Here is a surface that asks for two things at once. Strands and helices offer oily side chains (leucine, isoleucine, valine, phenylalanine), while many arginines crowd around them. A binder must cover the oily parts with matching side chains and also answer the positive charge, without burying polar groups that find no partner.

The target is a two-component transcriptional regulator of the LytTR family from Propionibacteriales, possibly one domain of it. Regulators of this kind typically control genes by binding DNA. Every structure and every outcome below is computed, and nothing has been measured.

Target sequence: MIRALIVDDEPPARARLERMLGEHPDVEVVAAVGDVPAAMRRLAQDRPDTVFLDVRLPGDDGFTLLELLGRSDRPAVVCTTAYADHAVRAFDERAVDYLLKPFSRERLAEALARVREHHRPVRPAGPAPARRIPVPGPTGIGFVDVRRVESVRAERNYVRVHTDDRRVLLRATLREMEDRLPGQEFVRVNRSVIVRIDRVVELQPLPHGEVALRLASGDQVVSGRSHAAVVRAALGL

Starting binder sequence: SYNFPYINSKKDLNAWLEAKDMVKAGIFPVFISDEEFDALSDEELLEKADKDFEAQKKMIKDFLGLTDEEFDN

Backbone model:
């Protein structure tokens, strides 16, 4: 099911596109809105898979929303416009397709085919696994890709995220991090530590069913008996 | 001083949406140096975390144009 948001300041245009999308049984229009503030609220609430965006919104806001959505894989953006020169400006790989109004059912079907090919994972019933870890930034919020995370370690009532080039402090529990990190990429090795599987460079068996793990950074972590079997399985041993 | 790689949150709506999801789950960065973390008591750290939480919640609501009710949904 593709969940679509329509952003167009003209009610007849919204209604027409909603009807045309309604002819596609794998598409659900979750909202049709007339301005960027409303679009941002629905993006936050409905988390659509695709946005049909009229770049010619009042106050240049259509291009602003396109810039805010950036080159992200989600949502997939299909631009609409009455002007061919707006199509040229909006290209630059920010949009999956560009529809010149008025567009036919066939042209819309082609755009939807590109949305389907662009493909976002089916939204799970619970939260999606994190692809990024929040960090301090100049505006108060930043992110680091989980592929740059080597380990997550409990410290007092916080966790420290060890990345390629720094260590950052998050208010979180290790269980919360374990639940959100990609389970195929990370393994909990003891009560205090989660490691990224591909950052383990050596495993050394220890007495009493324990194992010592050496990480790419040079750090060493001991997995106790209760976790050692899961750790070996995660490493393909 | 901290030198963190950043996503430009001013131009990255998906980063703000991720931040909303994480903050609602109680997962958020704490803006503290390693030296301060080592020096502060558990009570002082809790106070800082509470302030950081409220500040980030406010920033996310302001950027997304959400009311308190809409933020919680």
């Amino acid at each position: 099911m593709i969940r679509a948001l329509i952003v167009d300041d003209e009610p007849p245009a919204r209604a027409r596109l909603e009807r045309m999308l309604g002819e596609h049984p794998d598409v659900e229009v979750v909202a049709a809105v007339g301005d960027v503030p409303a679009a941002m609220r629905r993006l936050a609430q409905d988390r659509p898979d695709t946005v049909f965006l009229d770049v010619r919104l009042p106050g240049d806001d259509g291009f602003t929303l396109l810039e805010l959505l950036g080159r992200s894989d989600r949502p997939a953006v299909v631009c609409t416009t009455a002007y061919a020169d707006h199509a040229v400006r909006a290209f630059d790989e920010r949009a999956v397709d560009y529809l010149l109004k008025p567009f036919s059912r066939e042209r819309l079907a082609e755009a939807l085919a590109r949305v389907r090919e662009h493909h976002r994972p089916v939204r799970p019933a619970g939260p999606a696994p994190a692809r990024r870890i929040p960090v301090p930034g100049p505006t108060g919020i930043g992110f680091v890709d989980v592929r740059r995370v080597e380990s997550v370690r409990a410290e007092r009532n916080y966790v420290r995220v060890h990345t390629d080039d720094r260590r950052v402090l998050l208010r979180a529990t290790l269980r919360e991090m374990e639940d959100r990190l990609p389970g195929q990429e990370f393994v909990r090795v003891n009560r205090s530590v989660i490691v990224r599987i591909d950052r383990v460079v050596e495993l050394q068996p220890l007495p009493h069913g324990e194992v010592a793990l050496r990480l790419a950074s040079g750090d060493q972590v001991v997995s106790g008996r209760s976790h050692a079997a899961v750790v070996r399985a995660a490493l393909g041993l | 001083s901290y030198n963190f790689p950043y996503i430009n949150s001013k131009k990255d709506l998906n980063a703000w949406l991720e931040a909303k999801d994480m903050v609602k789950a109680g997962i958020f960065p704490v803006f503290i140096s390693d030296e301060e973390f080592d020096a502060l008591s558990d009570e002082e750290l809790l106070e800082k975390a509470d302030k950081d939480f409220e500040a980030q919640k406010k920033m996310i609501k302001d950027f997304l144009g959400l009311t308190d009710e809409e933020f919680d949904n």

In the modelled complex, the binder is a small bundle of helices. Its second helix carries Leu13, Leu17 and Ala19 against the target's oily residues, and Glu18 and Asp21 form salt bridges with the target's Arg132 and Arg47. The loop from Ile27 to Phe31 runs along the target's strands, and Phe37 and Asp42 meet the region around Arg156. This is the first incumbent. Each design below is compared with the incumbent of its moment and replaces it only if predicted to bind better.

The first design carries p.Tyr6Phe. Binder Tyr6, in the first helix, rests against the target's Gly137 and Pro138. Annotation for the binder: p.Tyr6Phe is predicted to make it bind the target far worse, so the incumbent stays. In the shifted pose, Phe6 holds no steady contact, and binder Phe31 loses Gly140. The swap removes only a hydroxyl, so that polar group probably matters, though the contacts don't show how.

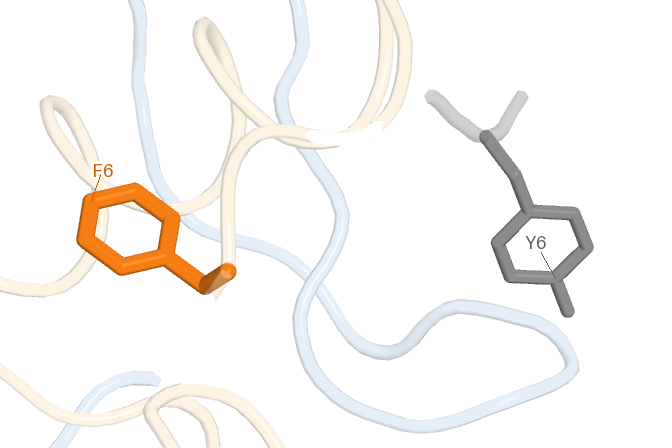
Close-up of p.Tyr6Phe, with the old side chain gray, the new one orange and target residues blue, the old binder being laid onto the new pose; no target residue is close enough to be drawn. Here and below, any dashes link polar atoms that lie close in one sampled model; the text counts only contacts that most of the models share.

Next comes p.Asp12Glu/p.Gly26Glu. Both old residues sit in binder loops, Asp12 lightly touching the target's Leu68 and Gly26 lightly touching Arg171. Entry p.Asp12Glu/p.Gly26Glu — predicted effect: strongly unfavorable for binding. The incumbent stays. The modelled pose is too uncertain to read contacts from, so neither the cause nor each swap's share can be told.

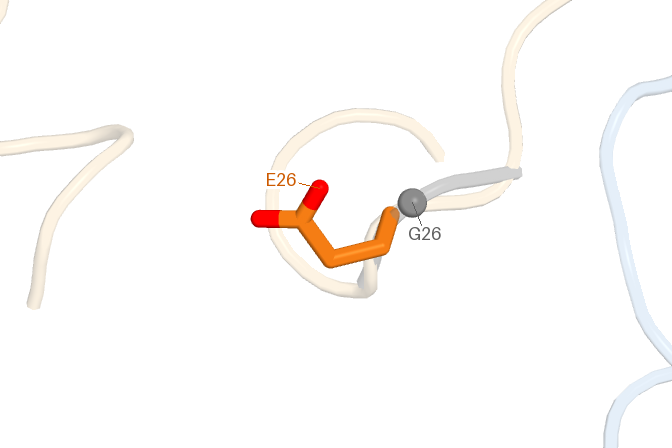
Close-up of p.Gly26Glu; no target residue is close enough to be drawn.

The next design is p.Asp21Trp/p.Ile60Trp. Asp21, in the second helix, forms a salt bridge with the target's Arg47; Ile60, in the fourth, lies against Ile141. Comment attached to p.Asp21Trp/p.Ile60Trp: the pair seems to hurt predicted binding, and the incumbent stays. Trp21 now leans on Pro127 and Arg180, while Trp60 keeps Ile141. The pose shifts, and binder Pro29 and Phe31 lose Pro136 and Gly140. Neutral tryptophan cannot replace aspartate's salt bridge, which may be part of the cost.

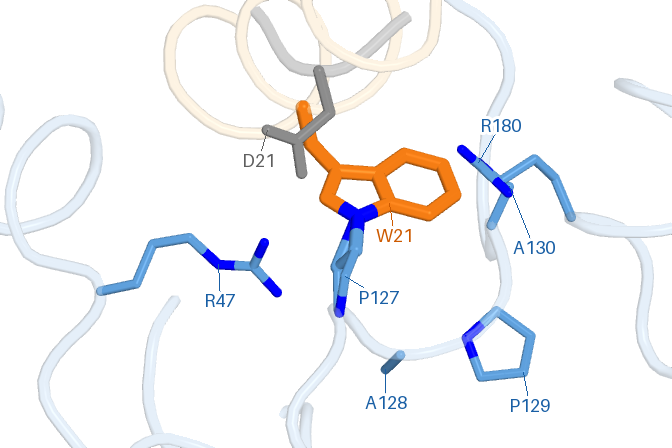
Close-up of p.Asp21Trp, with target residues Arg47, Pro127, Ala128, Pro129, Ala130 and Arg180.

Now p.Asp42Glu. Asp42, in the fourth helix, pairs its negative charge with the target's Arg156. Change: p.Asp42Glu. Predicted effect on the binder's hold on the target: much looser. The incumbent stays. The model gives no trustworthy pose here. Charge is unchanged, so the extra length of glutamate is the likely suspect.

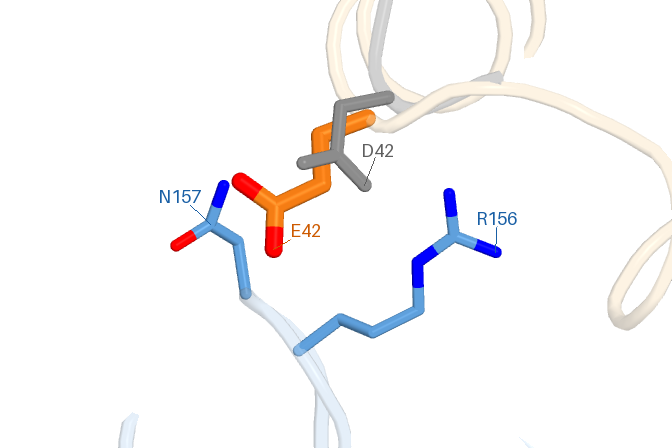
Close-up of p.Asp42Glu, the variant laid onto the earlier design's pose, with target residues Arg156 and Asn157.

The next design carries p.Leu17Met/p.Ile60Leu. Leu17, in the second helix, covers the target's Leu43 and Ala44, and Ile60 again lies against Ile141. Annotation for the binder: p.Leu17Met/p.Ile60Leu is predicted to make it bind the target worse, leaving the incumbent in place. Leu60 still meets Ile141, but Met17 loses its steady contacts as the pose shifts. Lost oily contact at position 17 is a plausible cause, though the swaps were not tested apart.

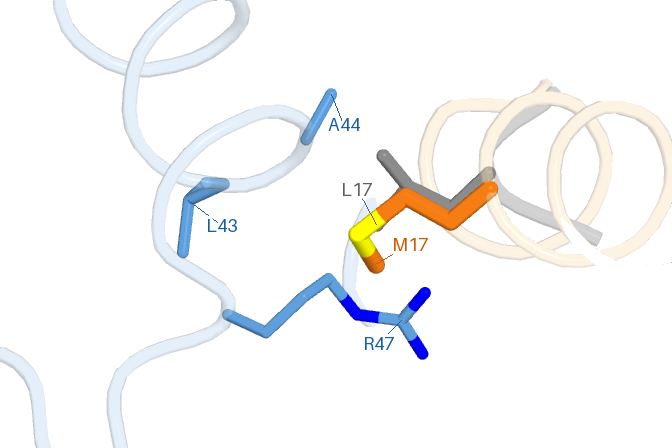
Close-up of p.Leu17Met, with target residues Leu43, Ala44 and Arg47.

In p.Ile7Tyr/p.Asn14Leu, the old Ile7, in the first helix, touches the target's Phe143. Asn14, at the start of the second, hydrogen-bonds to Ser72 and to the backbone of Arg74. Entry p.Ile7Tyr/p.Asn14Leu — predicted effect: unfavorable for binding. The incumbent stays. Tyr7 finds no steady partner, and Leu14 only grazes Arg132. Leucine's side chain cannot form hydrogen bonds, which probably explains some of the loss.

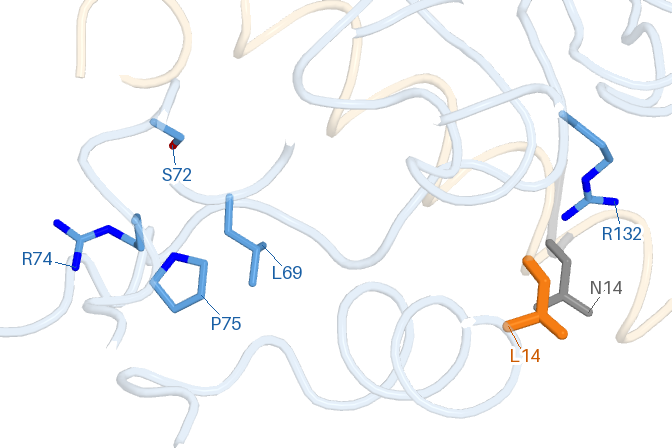
Close-up of p.Asn14Leu, with target residues Leu69, Ser72, Arg74, Pro75 and Arg132.

Position 7 returns in p.Ile7Arg/p.Lys20Ser. Ile7 still touches Phe143, and Lys20, in the second helix, lies along the target's Ala44. Comment attached to p.Ile7Arg/p.Lys20Ser: together the swaps seem to hurt predicted binding, and the incumbent remains. Arg7 has no steady contact and Ser20 hardly reaches Ala44. The pose shifts, bringing binder Phe37 against Arg160 and Val168. Serine may simply be too short to cover Ala44, but the two swaps cannot be separated.

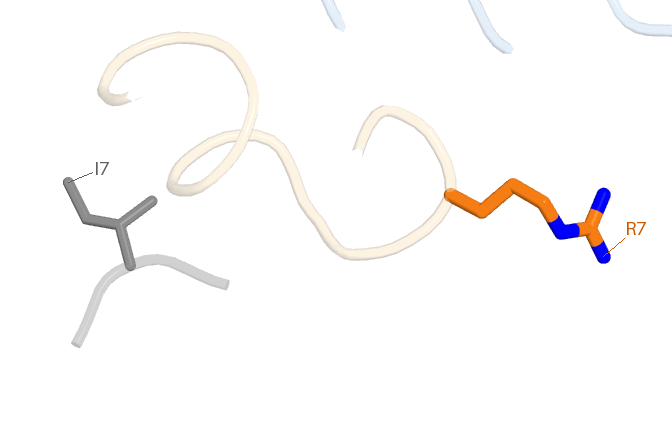
Close-up of p.Ile7Arg, the old binder laid onto the new pose; no target residue is close enough to be drawn.

With p.Lys20Glu/p.Gln56Ser, Lys20 again starts against Ala44, while Gln56, in the fourth helix, only grazes the target's Ile141. Change: p.Lys20Glu/p.Gln56Ser. Predicted effect on the binder's hold on the target: looser. The incumbent stays. Neither new residue keeps a steady contact. In the shifted pose, binder Glu18 gives up its salt bridge with Arg132 for a hydrogen bond to the backbone of Arg131, and Phe37 reaches Val168. The lost salt bridge may contribute.

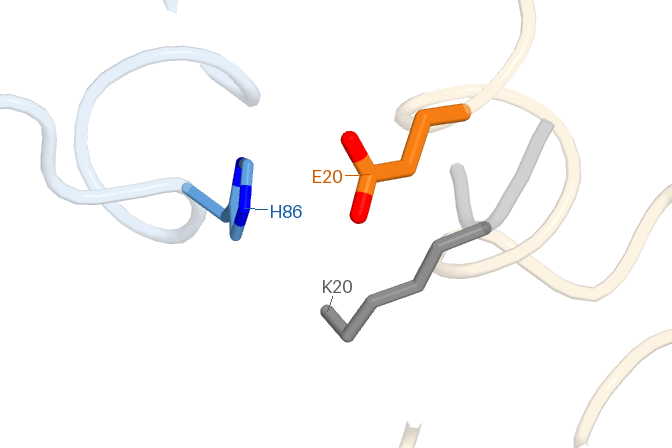
Close-up of p.Lys20Glu, the old binder laid onto the new pose, with target residue His86.

The next design is p.Leu45Ile/p.Glu70Gln. Leu45, in the fourth helix, covers the target's Tyr158; Glu70, in the last, is lightly in touch with Arg41 and Gln45. Annotation for the binder: p.Leu45Ile/p.Glu70Gln is predicted to make it bind the target about the same, so the incumbent stays. Ile45 now only brushes Leu169, Gln70 holds nothing steadily, and the pose shifts. The contacts don't explain why these losses cost so little.

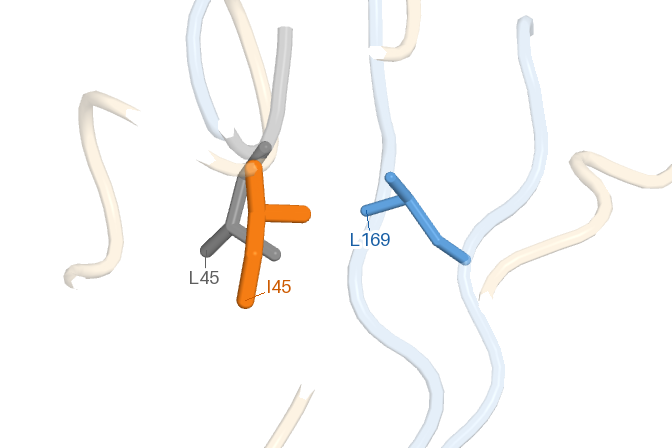
Close-up of p.Leu45Ile, the old binder laid onto the new pose, with target residue Leu169.

Position 42 comes back as p.Asp42Gln, replacing the aspartate that forms a salt bridge with the target's Arg156. Entry p.Asp42Gln — predicted effect: unfavorable for binding. The incumbent stays. Gln42 lies against Glu155 instead. Glutamine is neutral, so it cannot restore the salt bridge, a likely reason for the loss. Glutamate kept the charge and still fared far worse, so charge alone is not enough here.

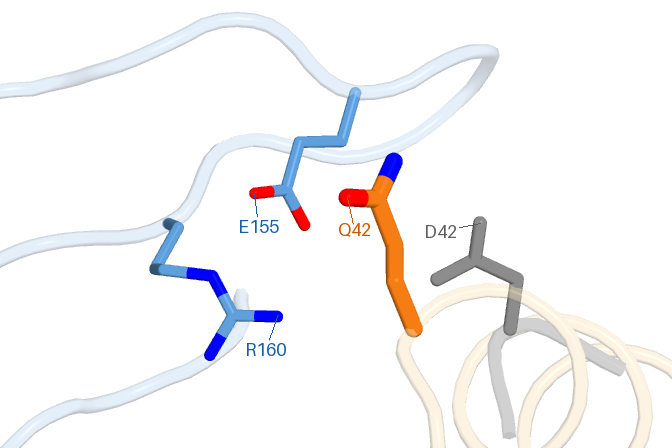
Close-up of p.Asp42Gln, the old binder laid onto the new pose, with target residues Glu155 and Arg160.

Next, p.Ile7Glu stands alone. Ile7 touches the target's Phe143, as before. Comment attached to p.Ile7Glu: it seems to help predicted binding, and this design becomes the incumbent. Yet Glu7 has no steady contact of its own. Elsewhere, binder Ser9 now meets Phe143 and Glu70 meets Gln45. A negative charge may be welcome near so many arginines, even without a defined salt bridge.

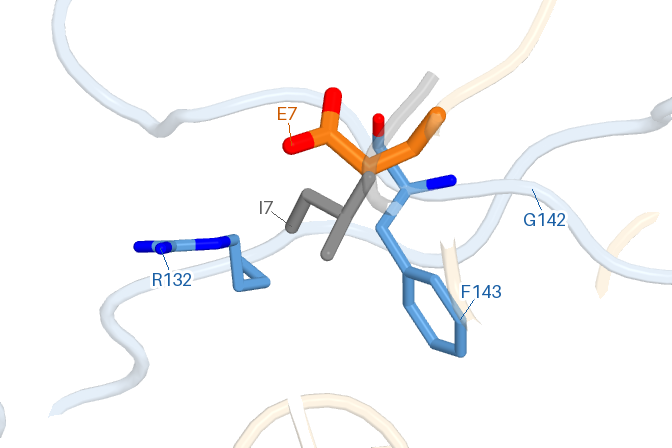
Close-up of p.Ile7Glu, with target residues Arg132, Gly142 and Phe143.

On that new incumbent comes p.Leu40Ala. Leu40 sits in a loop, and its backbone hydrogen-bonds to the target's Arg156. Change: p.Leu40Ala. Predicted effect on the binder's hold on the target: neither clearly tighter nor looser. The incumbent stays. Ala40 keeps the same backbone bond, while binder Phe4 and Lys10 pick up Val144 and Thr139. The contact never depended on the side chain, which fits the flat result.

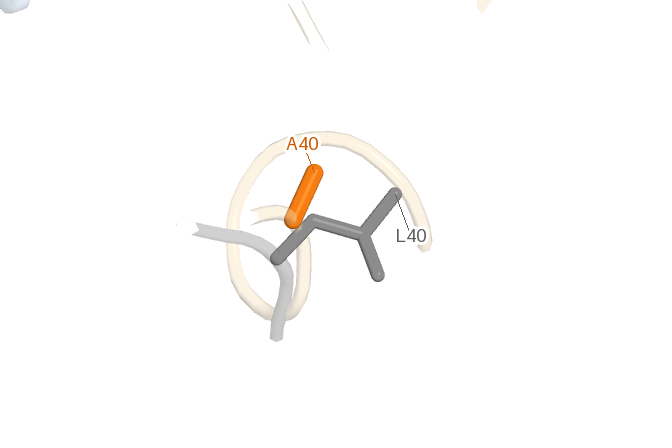
Close-up of p.Leu40Ala; no target residue is close enough to be drawn.

Then p.Phe4Leu. Phe4, in the first helix, has no steady contact with the target in the incumbent. Annotation for the binder: p.Phe4Leu is predicted to make it bind the target about as before, and the incumbent stays. Leu4 has no steady contact either, so little seems to have been exchanged.

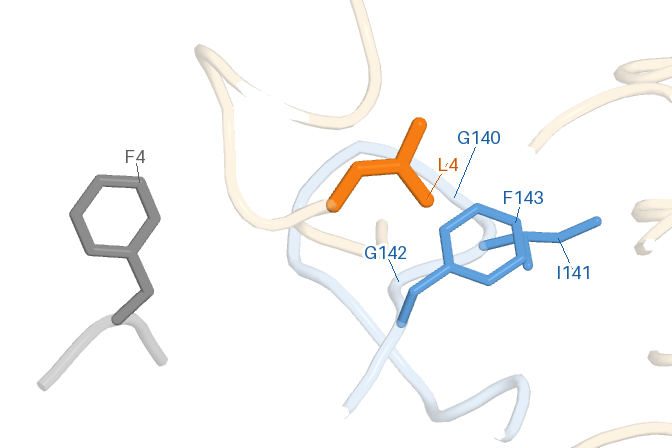
Close-up of p.Phe4Leu, the old binder laid onto the new pose, with target residues Gly140, Ile141, Gly142 and Phe143.

The next swap is p.Glu7Met, at a glutamate with no steady contact. Entry p.Glu7Met — predicted effect: strongly unfavorable for binding. The incumbent stays. Met7 touches nothing steadily, but the pose shifts around it. Binder Met22, Ile27 and Val30 gain Ile133, Met177 and Leu170; Ser9 loses Phe143, Asp12 its salt bridge with Arg132, and Asn14 its hydrogen bond to Ser72. Methionine lacks glutamate's negative charge, which may matter to how the binder settles.

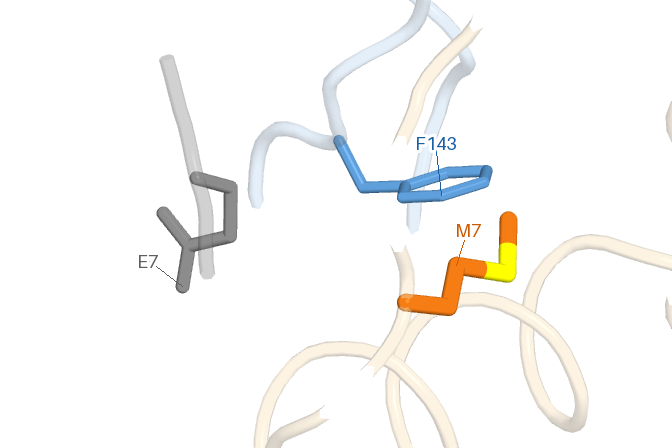
Close-up of p.Glu7Met, the old binder laid onto the new pose, with target residue Phe143.

Now p.Phe4Val/p.Phe31Gln. Phe4 has no steady contact; Phe31, in the strand-facing loop, covers the target's Pro136 and Gly140. Comment attached to p.Phe4Val/p.Phe31Gln: the pair seems to help predicted binding, and it becomes the incumbent. Val4 meets Phe143, while Gln31 only skims Pro136. Binder Tyr6 gains Gly140, and Ser9 moves from Phe143 to Ile141, with a hydrogen bond to its backbone. Ala19 loses Phe143 and Pro29 loses Pro134. Val4's new oily contact may help, but the swaps were never separated.

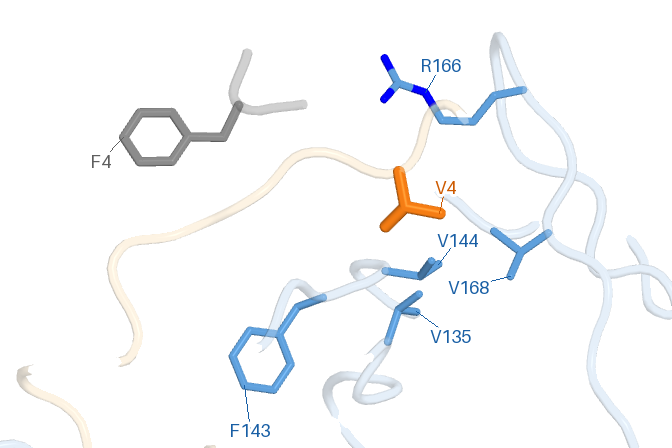
Close-up of p.Phe4Val, the old binder laid onto the new pose, with target residues Val135, Phe143, Val144, Arg166 and Val168.

The next design is p.Pro5Asp/p.Lys20Tyr. Pro5, in the first helix, has no steady contact, and Lys20 now only grazes the target's Ala44. Change: p.Pro5Asp/p.Lys20Tyr. Predicted effect on the binder's hold on the target: tighter. This design is the new incumbent. Asp5 touches Gly142 and its side chain hydrogen-bonds to the backbone of Phe143; Tyr20 lies firmly against Ala44. Binder Met59 loses Pro136. Proline's side chain cannot form such a bond, so Asp5 plausibly contributes, as may Tyr20's broad ring.

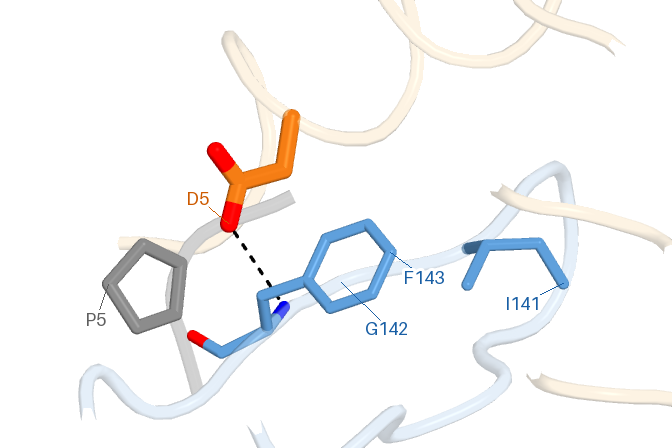
Close-up of p.Pro5Asp, the old binder laid onto the new pose, with target residues Ile141, Gly142 and Phe143.

Then p.Leu17Gln/p.Ser41Val. Leu17 covers the target's Ala44 and Arg47, and the backbone of Ser41, in a loop, hydrogen-bonds to Arg156. Annotation for the binder: p.Leu17Gln/p.Ser41Val is predicted to make it bind the target worse, so the incumbent stays. Gln17 hydrogen-bonds to the backbone of Leu43 and keeps Arg47, but Val41 only grazes Arg156. Binder Tyr2, Ser9 and Pro29 gain contacts, while Asp5 loses both of its own and Tyr6 loses Gly140. Losing Asp5's hydrogen bond may outweigh the gains.

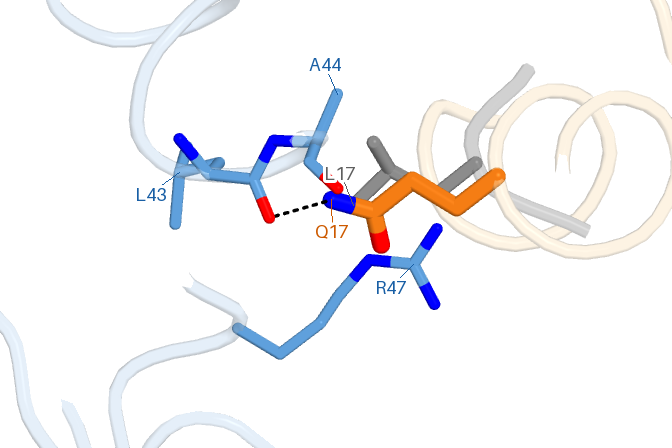
Close-up of p.Leu17Gln, with target residues Leu43, Ala44 and Arg47.

The overall best is therefore the design that added p.Pro5Asp/p.Lys20Tyr. It differs from the start by p.Phe4Val, p.Pro5Asp, p.Ile7Glu, p.Lys20Tyr and p.Phe31Gln, and is predicted to bind far better than the start.

Final binder sequence: SYNVDYENSKKDLNAWLEAYDMVKAGIFPVQISDEEFDALSDEELLEKADKDFEAQKKMIKDFLGLTDEEFDN

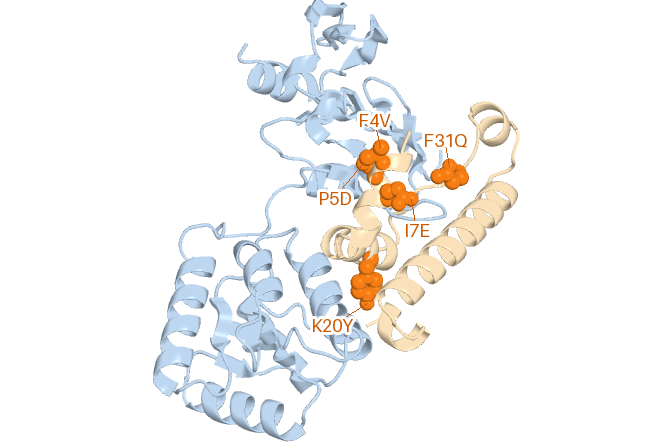
The whole final complex, with the target pale blue, the binder pale orange and the side chains that differ from the start shown as orange spheres.

What does this target want from a binder? The predictions favor negative charge facing its arginines. In the final model, Asp12 and Glu18 pair with Arg132, Asp21 with Arg47, Asp34 with Arg160 and Arg167, and Asp42 with Arg156. Position 42 is exacting: both glutamate and glutamine lose ground. At position 7, glutamate does better than isoleucine or methionine, and tyrosine and arginine appear only in weaker pairs.

They also favor oily or aromatic side chains over the oily patches: Leu13 near Leu43 and Leu68, Leu17 and Tyr20 by Ala44, the loop from Ile27 to Val30 along the strands, and Phe37 by Tyr158 and Leu169. Most of these were never varied, so their importance is read from contacts alone. At position 17, methionine and glutamine both came in weaker pairs; at position 20, so did serine and glutamate.

On the first helix, the predictions favor keeping Tyr6 with its hydroxyl and, less certainly, an aspartate at position 5 that can hydrogen-bond to the backbone of Phe143. Asn14 is best left polar, facing Ser72, though its one swap came with another.

What to avoid is trading a salt bridge for bulk, or a hydrogen-bonding side chain for an oily one, without a new partner. Positions 40 and 4 look more forgiving: alanine and leucine there changed little.